Designing a nanobody against a dUTPase-like protein

The starting design is a nanobody that meets its target, a dUTPase-like domain-containing protein from Accipitrinae, with CDR3, CDR2 and part of its framework. All structures here are computed, as is every verdict on whether binding rises, falls or holds; nothing was measured.

Target sequence: MPSSERIPERRQEGCLAELPARTAGSAGVDVSAIETILLWNSQVHRVPVNTQGPLGNELSALLLERSSIILQGIFVLPGVIDADYTGRIYAMIWTPSPPVSIQEGSRIAQLVPFKANVPCKVNQQRGNAGFGSTG

Starting nanobody: QVQLQESGGGLVQAGGSLRLSCAASGTTLSIYASGWYRQAPGKEREFVAAITNRGRTNYADSVKGRFTISRDNAKNTVYLQMNSLKPEDTAVYYCAVEASSGYEVVSDFYWGQGTQVTVSS

Predicted starting complex, target first:
Amino acid sequence: MPSSERIPERRQEGCLAELPARTAGSAGVDVSAIETILLWNSQVHRVPVNTQGPLGNELSALLLERSSIILQGIFVLPGVIDADYTGRIYAMIWTPSPPVSIQEGSRIAQLVPFKANVPCKVNQQRGNAGFGSTG
Amino acid sequence: QVQLQESGGGLVQAGGSLRLSCAASGTTLSIYASGWYRQAPGKEREFVAAITNRGRTNYADSVKGRFTISRDNAKNTVYLQMNSLKPEDTAVYYCAVEASSGYEVVSDFYWGQGTQVTVSS
């Protein structure tokens, strides 16, 4: 008797498929900061969020700011999360008016999923290096 | 009524060390981010170091490797250990602690009165 009447936990943390959309009509899924981050200057800061790759179902995603966050004085740089990325996802964030603190649990960005359609594909796998990774 | 009391400043020769303390009352440093900023005469206040509630630390490039921020939760105090001091480190050093709010993004901070650090050549 492997299955019970309970639905499998598709809402487990870490995967895009397990994060609920804000509304039925939403294009994206909100992601939250997993720890408090201080924006101590006006440089771009890497803010870890509650999602990691791979996103599932061979999905890629755009990481974009939410309109409600702009009025709170922070800006999120847009990024692409490739379907083969396997690591913590980071939002790249800055403020023109430091210091600013981003509270743990705040929904600071969204992921807008899509299927990639790059015409010339390769077999090389991509690890956890990605938009939020810097050398 | 949050109060931040800095201490440990003073006059020191280049190459020397000082340890700044910021004792907090009316707030709990283990819950909030805190840090140090400094301001030299005629210059804008600049970031020095910060420590978050989870203990993540960040440093300005100009002090990385010489300064260390730490926190003692039992004493509700944040410290700045300053080694290999240079004349350009001369400034008033301010303790800052994020203020409690109901917002996801916090721009309000409590600030101490500052402590003078003077590094002579």
């Amino acid at each position: 008797m492997p299955s019970s009447e309970r639905i499998p936990e598709r809402r487990q943390e870490g995967c895009l498929a397990e994060l609920p959309a804000r509304t039925a009509g939403s294009a994206g899924v909100d992601v939250s900061a997993i720890e408090t981050i201080l924006l101590w200057n006006s440089q771009v800061h890497r803010v870890p969020v509650n999602t990691q790759g791979p996103l599932g179902n061979e999905l890629s995603a755009l990481l974009l700011e939410r309109s409600s966050i702009i009025l709170q004085g922070i800006f999120v740089l847009p990024g692409v999360i490739d379907a083969d990325y396997t690591g913590r996802i980071y939002a790249m964030i800055w403020t023109p008016s430091p210091p600013v603190s981003i509270q743990e649990g705040s929904r600071i960005a969204q992921l807008v999923p899509f299927k990639a359609n790059v015409p010339c594909k390769v077999n090389q796998q991509r690890g956890n290096a990605g938009f939020g990774s810097t050398g | 009524q949050v109060q931040l009391q800095e201490s440990g400043g003073g006059l020191v020769q280049a190459g020397g060390s000082l340890r700044l303390s910021c004792a907090a009352s009316g707030t709990t440093l283990s819950i909030y981010a805190s840090g140090w900023y400094r301001q030299a005469p005629g210059k804008e206040r600049e970031f020095v170091a910060a420590i978050t509630n989870r203990g993540r630390t960040n440093y300005a490039d100009s002090v990385k490797g010489r300064f260390t921020i730490s926190r003692d939760n039992a004493k509700n105090t944040v410290y700045l250990q300053m080694n290999s001091l240079k004349p350009e480190d001369t400034a008033v050093y301010y303790c800052a602690v994020e203020a409690s709010s109901g917002y996801e993004v916090v721009s309000d901070f409590y600030w101490g009165q500052g402590t003078q650090v003077t590094v002579s050549s």

Residues are numbered sequentially along each chain, not by an antibody scheme. In CDR3, the binder's E104 and V106 form backbone hydrogen bonds with target Q103 and S101, respectively, and its E98 hydrogen-bonds to the same pair. Binder V105 lies against target Q72 and I74, and binder F109 covers target L38, P99 and V100. Binder Y37 rests on target P99, and binder F47 and N58 on target W40. In CDR2, R54 and R56 form salt bridges with the target's E104 and E35, respectively. Every edit below is to the binder and is made on the current lead, initially this design.

1. What does R56S+Y103D+V105G do to the starting design? It is predicted to improve binding and becomes the current lead. Binder S56 gives up the salt bridge to target E35, and D103 has no lasting contact where tyrosine grazed target Q72 and Q103. The pose shifts and CDR3 slides along by a residue. Binder G105 now hydrogen-bonds through its backbone to target Q103 and S106, V106 takes over the spot at target Q72 and I74, and S107 pairs with target S101. Binder E104 gains a hydrogen bond to target S68, while binder A33 and A50 settle against target L38 and W40. Glycine's flexibility may permit this arrangement, but the edits were not tested separately.

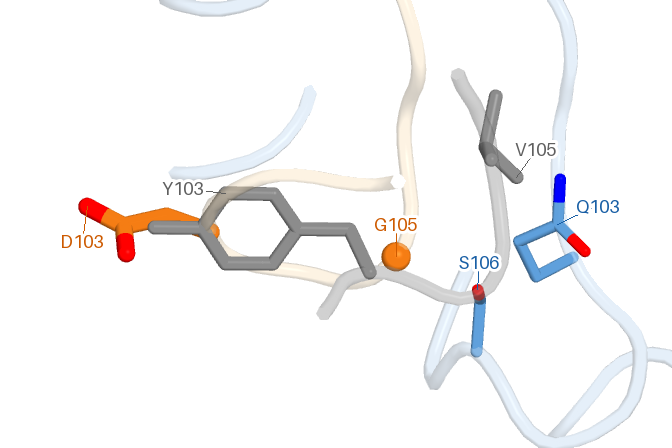
V105G and Y103D near target Q103 and S106, with the old binder laid onto the new pose; old side chains are gray, new ones orange and target residues blue. The close-ups each come from a single predicted structure, whose polar contacts are dashed; the text counts only contacts that most of the models share.

2. How does N58F+E98H fare? The calculation strongly disfavors it and finds no reliable placement for the binder. Binder N58 only brushed target W40, whereas binder E98 hydrogen-bonded to target S101 and Q103. Histidine may be unable to reproduce the carboxylate's bonds, though the bulky phenylalanine in CDR2 could also be responsible.

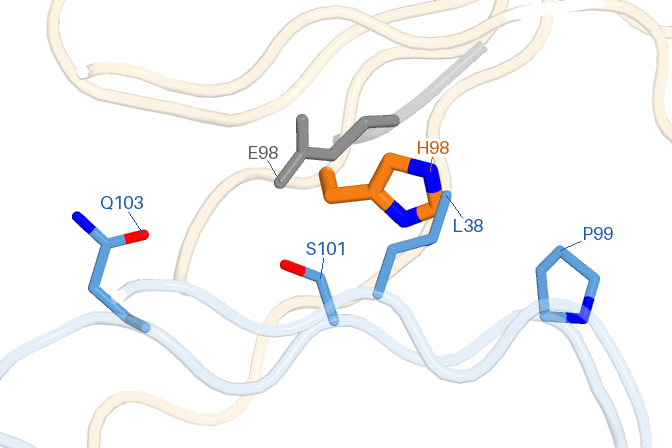
E98H with target L38, P99, S101 and Q103.

3. What comes of G105L+V106D+F109I in CDR3? Predicted binding is far worse, again without a dependable pose. Leucine adds bulk where binder G105 bonded to target Q103 and S106. Aspartate brings a charge where binder V106 met target Q72 and I74, and isoleucine removes the ring that covered target W40, P99, V100 and S101. Any of these could plausibly unseat the loop.

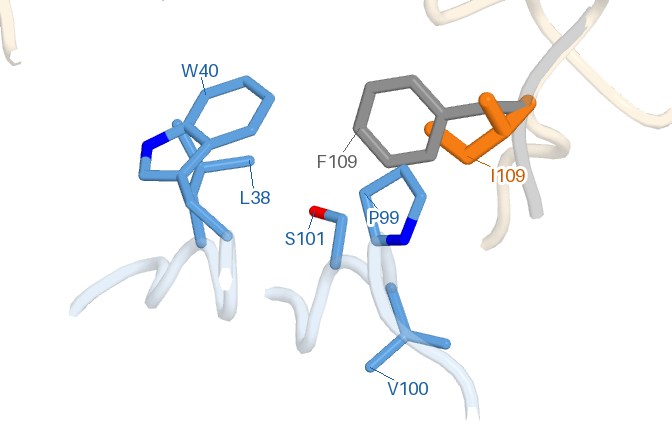
F109I with target L38, W40, P99, V100 and S101, the variant laid onto the earlier design's pose.

4. What about S107H alone? The modelled interface improves, and this variant takes over as the current lead. Binder H107 keeps serine's backbone pairing with target S101, and also lies against target Q103 and hydrogen-bonds to it. Binder D103 comes to rest on target Q72. The imidazole ring seems well suited to a neighboring glutamine, offering both a flat face and polar nitrogens.

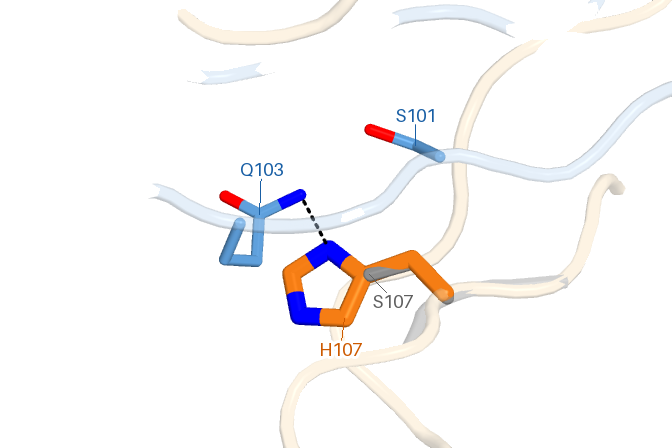
S107H with target S101 and Q103.

5. What happens with S34E+D103Y? Binding is predicted to be greatly impaired, and the binder cannot be placed with confidence. Binder S34, in CDR1, lay at the edge of target W40, and binder D103 leaned on target Q72. Glutamate may be too long or too charged for the former site, or the restored tyrosine may not suit the shifted loop.

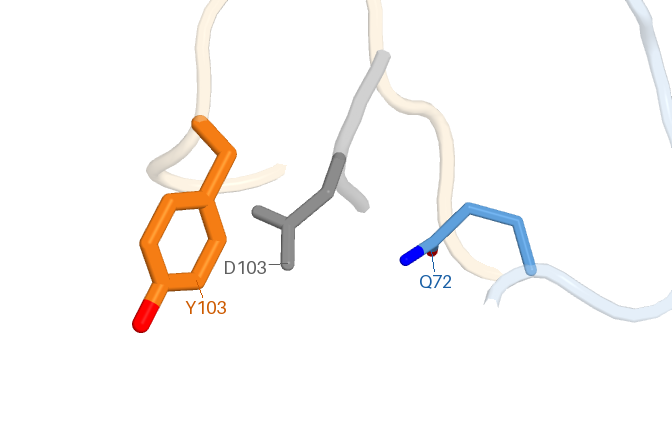
D103Y with target Q72, the variant laid onto the earlier design's pose.

6. Where does A50T+E104Y+G105V lead? The modelled interface deteriorates sharply. Binder E104 had a salt bridge to target R66, hydrogen bonds to target S68 and S106, and contact with target Q72; tyrosine merely skims S106. Binder V105 loses glycine's backbone bonds, and T50 meets target L38 instead of W40. Binder N58 and V106 gain contacts, but these apparently cannot make up for the lost polar anchoring.

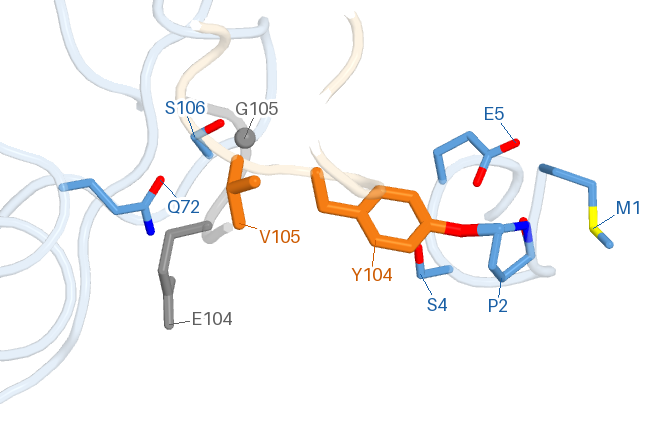
E104Y and G105V with target residues including Q72 and S106, the old binder laid onto the new pose.

7. How does the calculation judge S34W+E104N? It is heavily disfavored. Binder W34 finds no stable contact, though serine had brushed target W40. Binder N104 retains none of glutamate's interactions, and binder D103 leaves target Q72. Asparagine is shorter and neutral, so it cannot form the salt bridge to target R66, although the large tryptophan may share the blame.

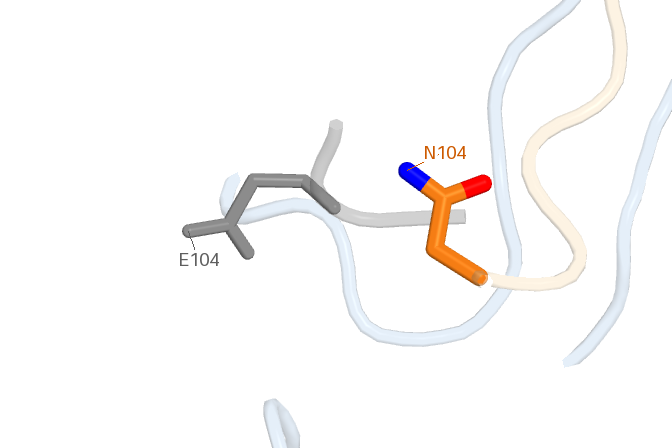
E104N, with the old binder laid onto the new pose and no target residue close enough to draw.

8. What is the effect of R54S+N58D+D108S? This variant is predicted to bind better and is carried forward as the current lead. Binder position 54 has no persistent contact in this pose with either residue, position 58 still just grazes target W40, and position 108 loses a faint touch on target V100. The contacts do not explain the gain.

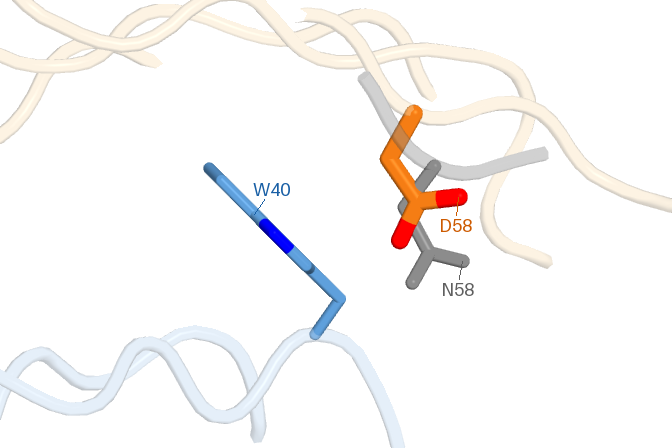
N58D with target W40.

9. What follows from adding hydroxyl groups with A50S+F109Y? The prediction is for much weaker binding. Yet both residues keep their contacts and add hydrogen bonds, binder S50 to target W40 and binder Y109 to target S101. The contacts alone do not account for the drop. One possibility is that, on the largely nonpolar patch of target W40, P99 and V100, a hydroxyl pays more to shed water than its new bond returns.

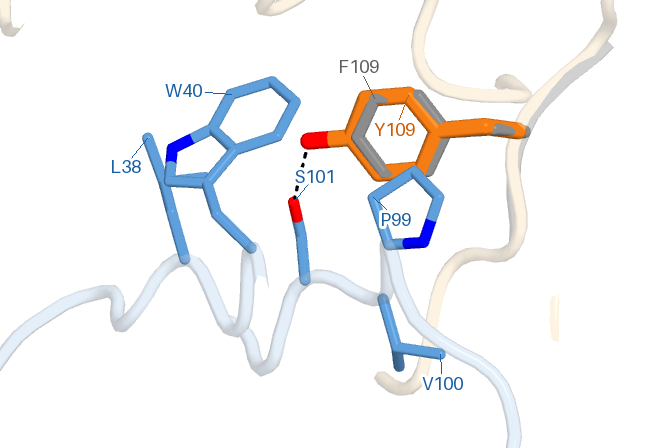
F109Y with target L38, W40, P99, V100 and S101.

10. Does N53S change anything? Predicted binding is essentially unchanged, and the current lead keeps N53. Neither asparagine nor serine at this CDR2 position engages the target consistently, which fits a neutral swap.

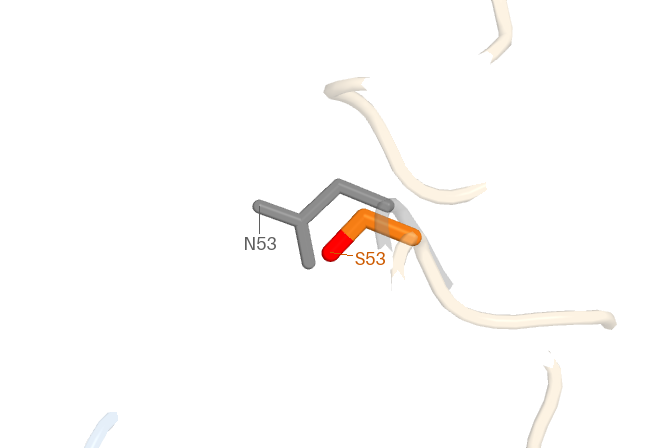
N53S, with no target residue close enough to draw.

11. How does I31R+G105A+H107K compare with the current lead? It is predicted to bind far worse. Binder position 31 stays clear of the target. Binder A105 keeps the backbone bond to target Q103 but loses the one to S106, and K107 still lies along target Q103 without histidine's hydrogen bond. Although binder V106 gains a backbone bond to target Q72, binder E104 loses its links to target R66, S68 and Q72. Modest changes within CDR3 may be enough to displace that glutamate.

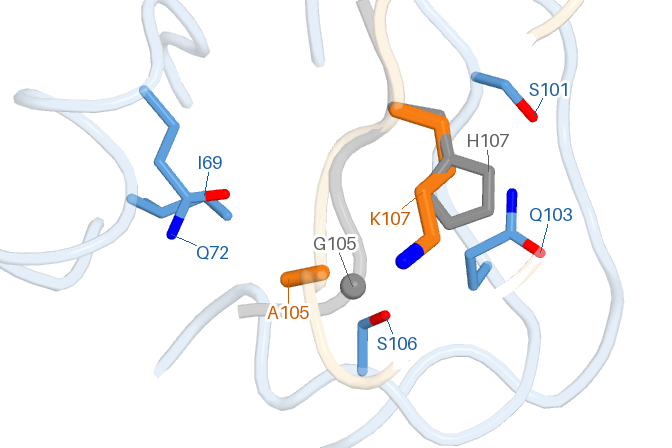
G105A and H107K with target I69, Q72, S101, Q103 and S106.

12. What do the CDR1 edits I31K+Y32I bring? The calculation favors them, and both pass into the current lead. Neither position has a sustained contact with the target before or after, so the contacts offer no explanation. An indirect effect on loop shape is conceivable.

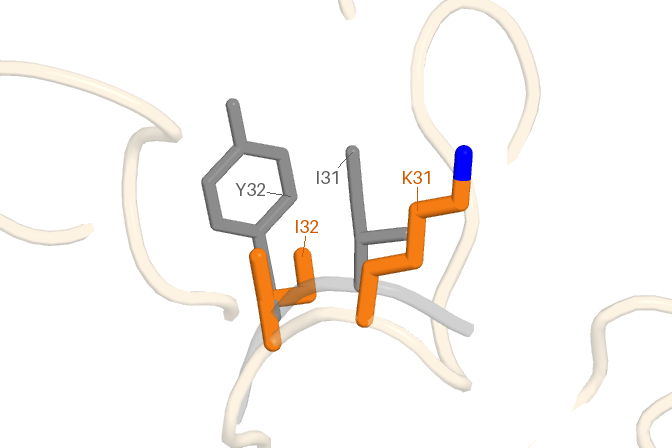
I31K and Y32I, with no target residue close enough to draw.

13. What is the result of S34H+A50G+E98L? A large loss of binding is predicted. Binder H34 only brushes target W40, and G50 lacks the methyl group that pressed against that ring. Binder L98 still touches target S101, but its hydrocarbon side chain cannot hydrogen-bond to S101 or Q103. Binder E104 also comes away from target S68 and Q72, suggesting that the disturbance spreads along CDR3.

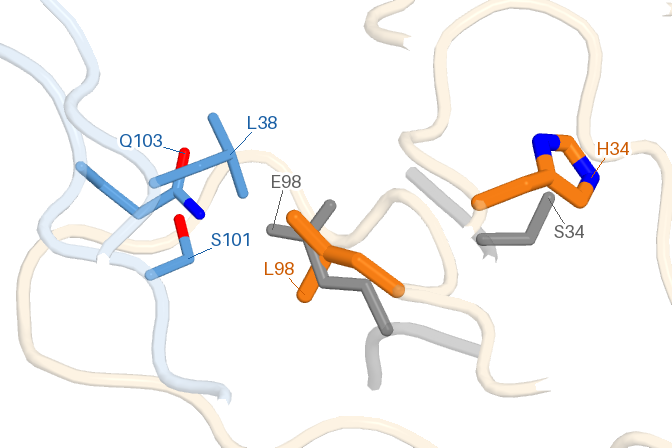
E98L and S34H with target L38, S101 and Q103.

14. How does V106Y perform by itself? It is predicted to impair binding. Binder V106 nestled among target I69, Q72 and I74. Tyrosine keeps I69 and I74, reaches target I102 and hydrogen-bonds to the backbone of target R107, while binder T52 gains contact with target L38. However, position 106 loses target Q72, and binder E104 no longer lies snugly against target S68 and Q72. The larger ring probably gains its reach at the expense of its neighbor's fit.

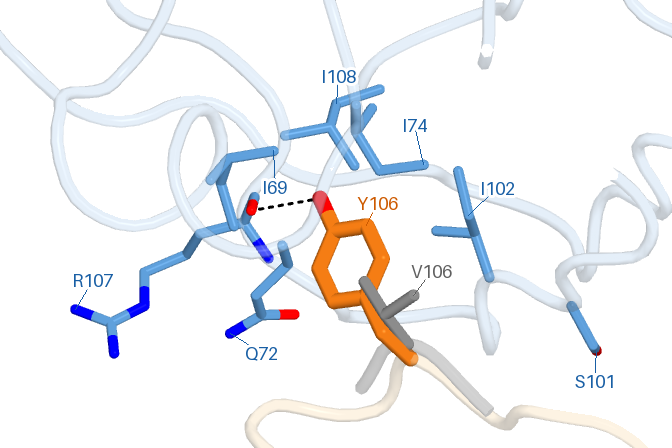
V106Y with target I69, Q72, I74, I102 and R107.

15. What does A50F+E98L+H107T produce? The modelled interface deteriorates severely, and the pose moves. Binder F50 spans target L38 and W40, and L98 meets target L38 and S101 without glutamate's hydrogen bonds. Binder T107 loses the backbone pairing with target S101 and the bond to Q103, and binder E104 parts from target R66 and S68. Extra nonpolar contact and a new bond from binder D58 to target N41 seem a poor exchange for that network.

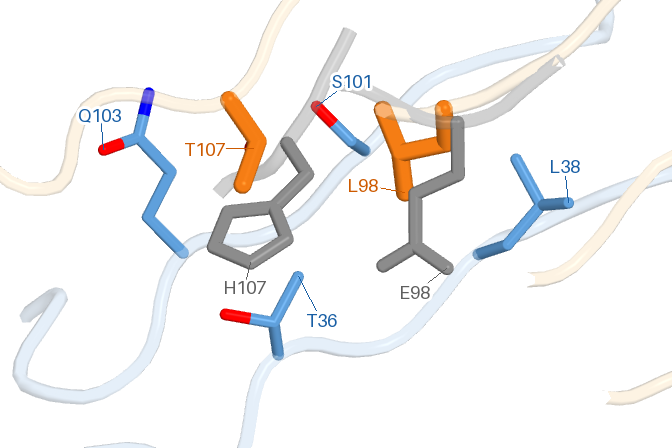
H107T and E98L with target T36, L38, S101 and Q103, the old binder laid onto the new pose.

16. What happens under K31R+G105P? Computed binding falls steeply. Binder position 31 remains out of contact, and P105 retains backbone bonds to target Q103 and S106. Next to it, however, binder E104 loses its hold on target R66 and S68. Proline's rigid ring may redirect the loop, though the arginine's part is not separately tested.

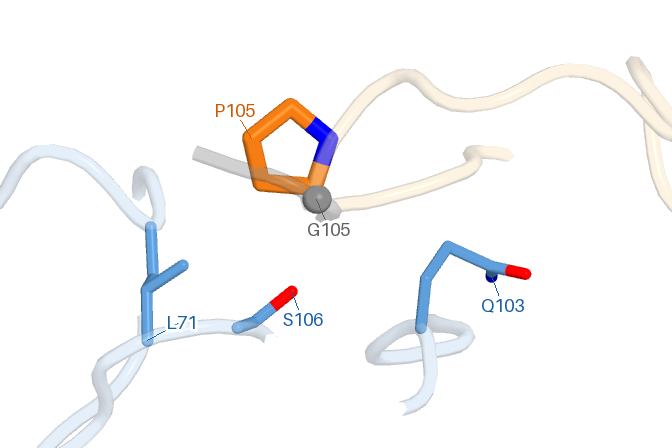
G105P with target L71, Q103 and S106.

The best design overall is variant 12, which carries I31K+Y32I+R54S+R56S+N58D+Y103D+V105G+S107H+D108S. It is predicted to bind far better than the start, with a confidently modelled interface.

Final nanobody: QVQLQESGGGLVQAGGSLRLSCAASGTTLSKIASGWYRQAPGKEREFVAAITNSGSTDYADSVKGRFTISRDNAKNTVYLQMNSLKPEDTAVYYCAVEASSGDEGVHSFYWGQGTQVTVSS

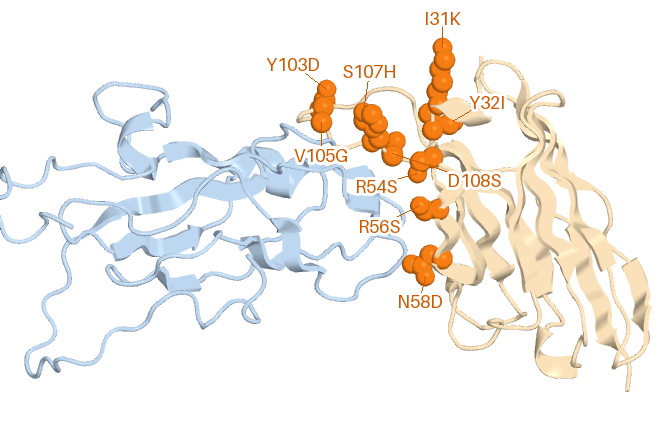
The whole final complex, with the target pale blue, the binder pale orange and side chains that differ from the start shown as orange spheres.

What does this target want from a binder? The predictions favor a CDR3 that runs along the target's strand at S101 and the adjoining Q103, bonding through the backbone at binder positions 105 and 107. They favor glycine at 105, histidine at 107 to engage target Q103, and a compact nonpolar valine at 106 among target I69, Q72 and I74. Glutamates anchor this stretch, with binder E98 bonding to target S101 and Q103, and binder E104 to target R66 and S68. Over the target's L38, W40, P99 and V100, the favored surface is small alanines at binder positions 33 and 50, surrounded by the rings of binder Y37, F47, F109 and W111.

The predictions argue against replacing either glutamate, adding a side chain at binder position 105, enlarging 34 or 106, and adding hydroxyls at 50 and 109 together. Apart from V106Y, these warnings come from combined edits, so individual blame is uncertain. In these models, a new contact is seldom worth having if it loosens the polar network of CDR3.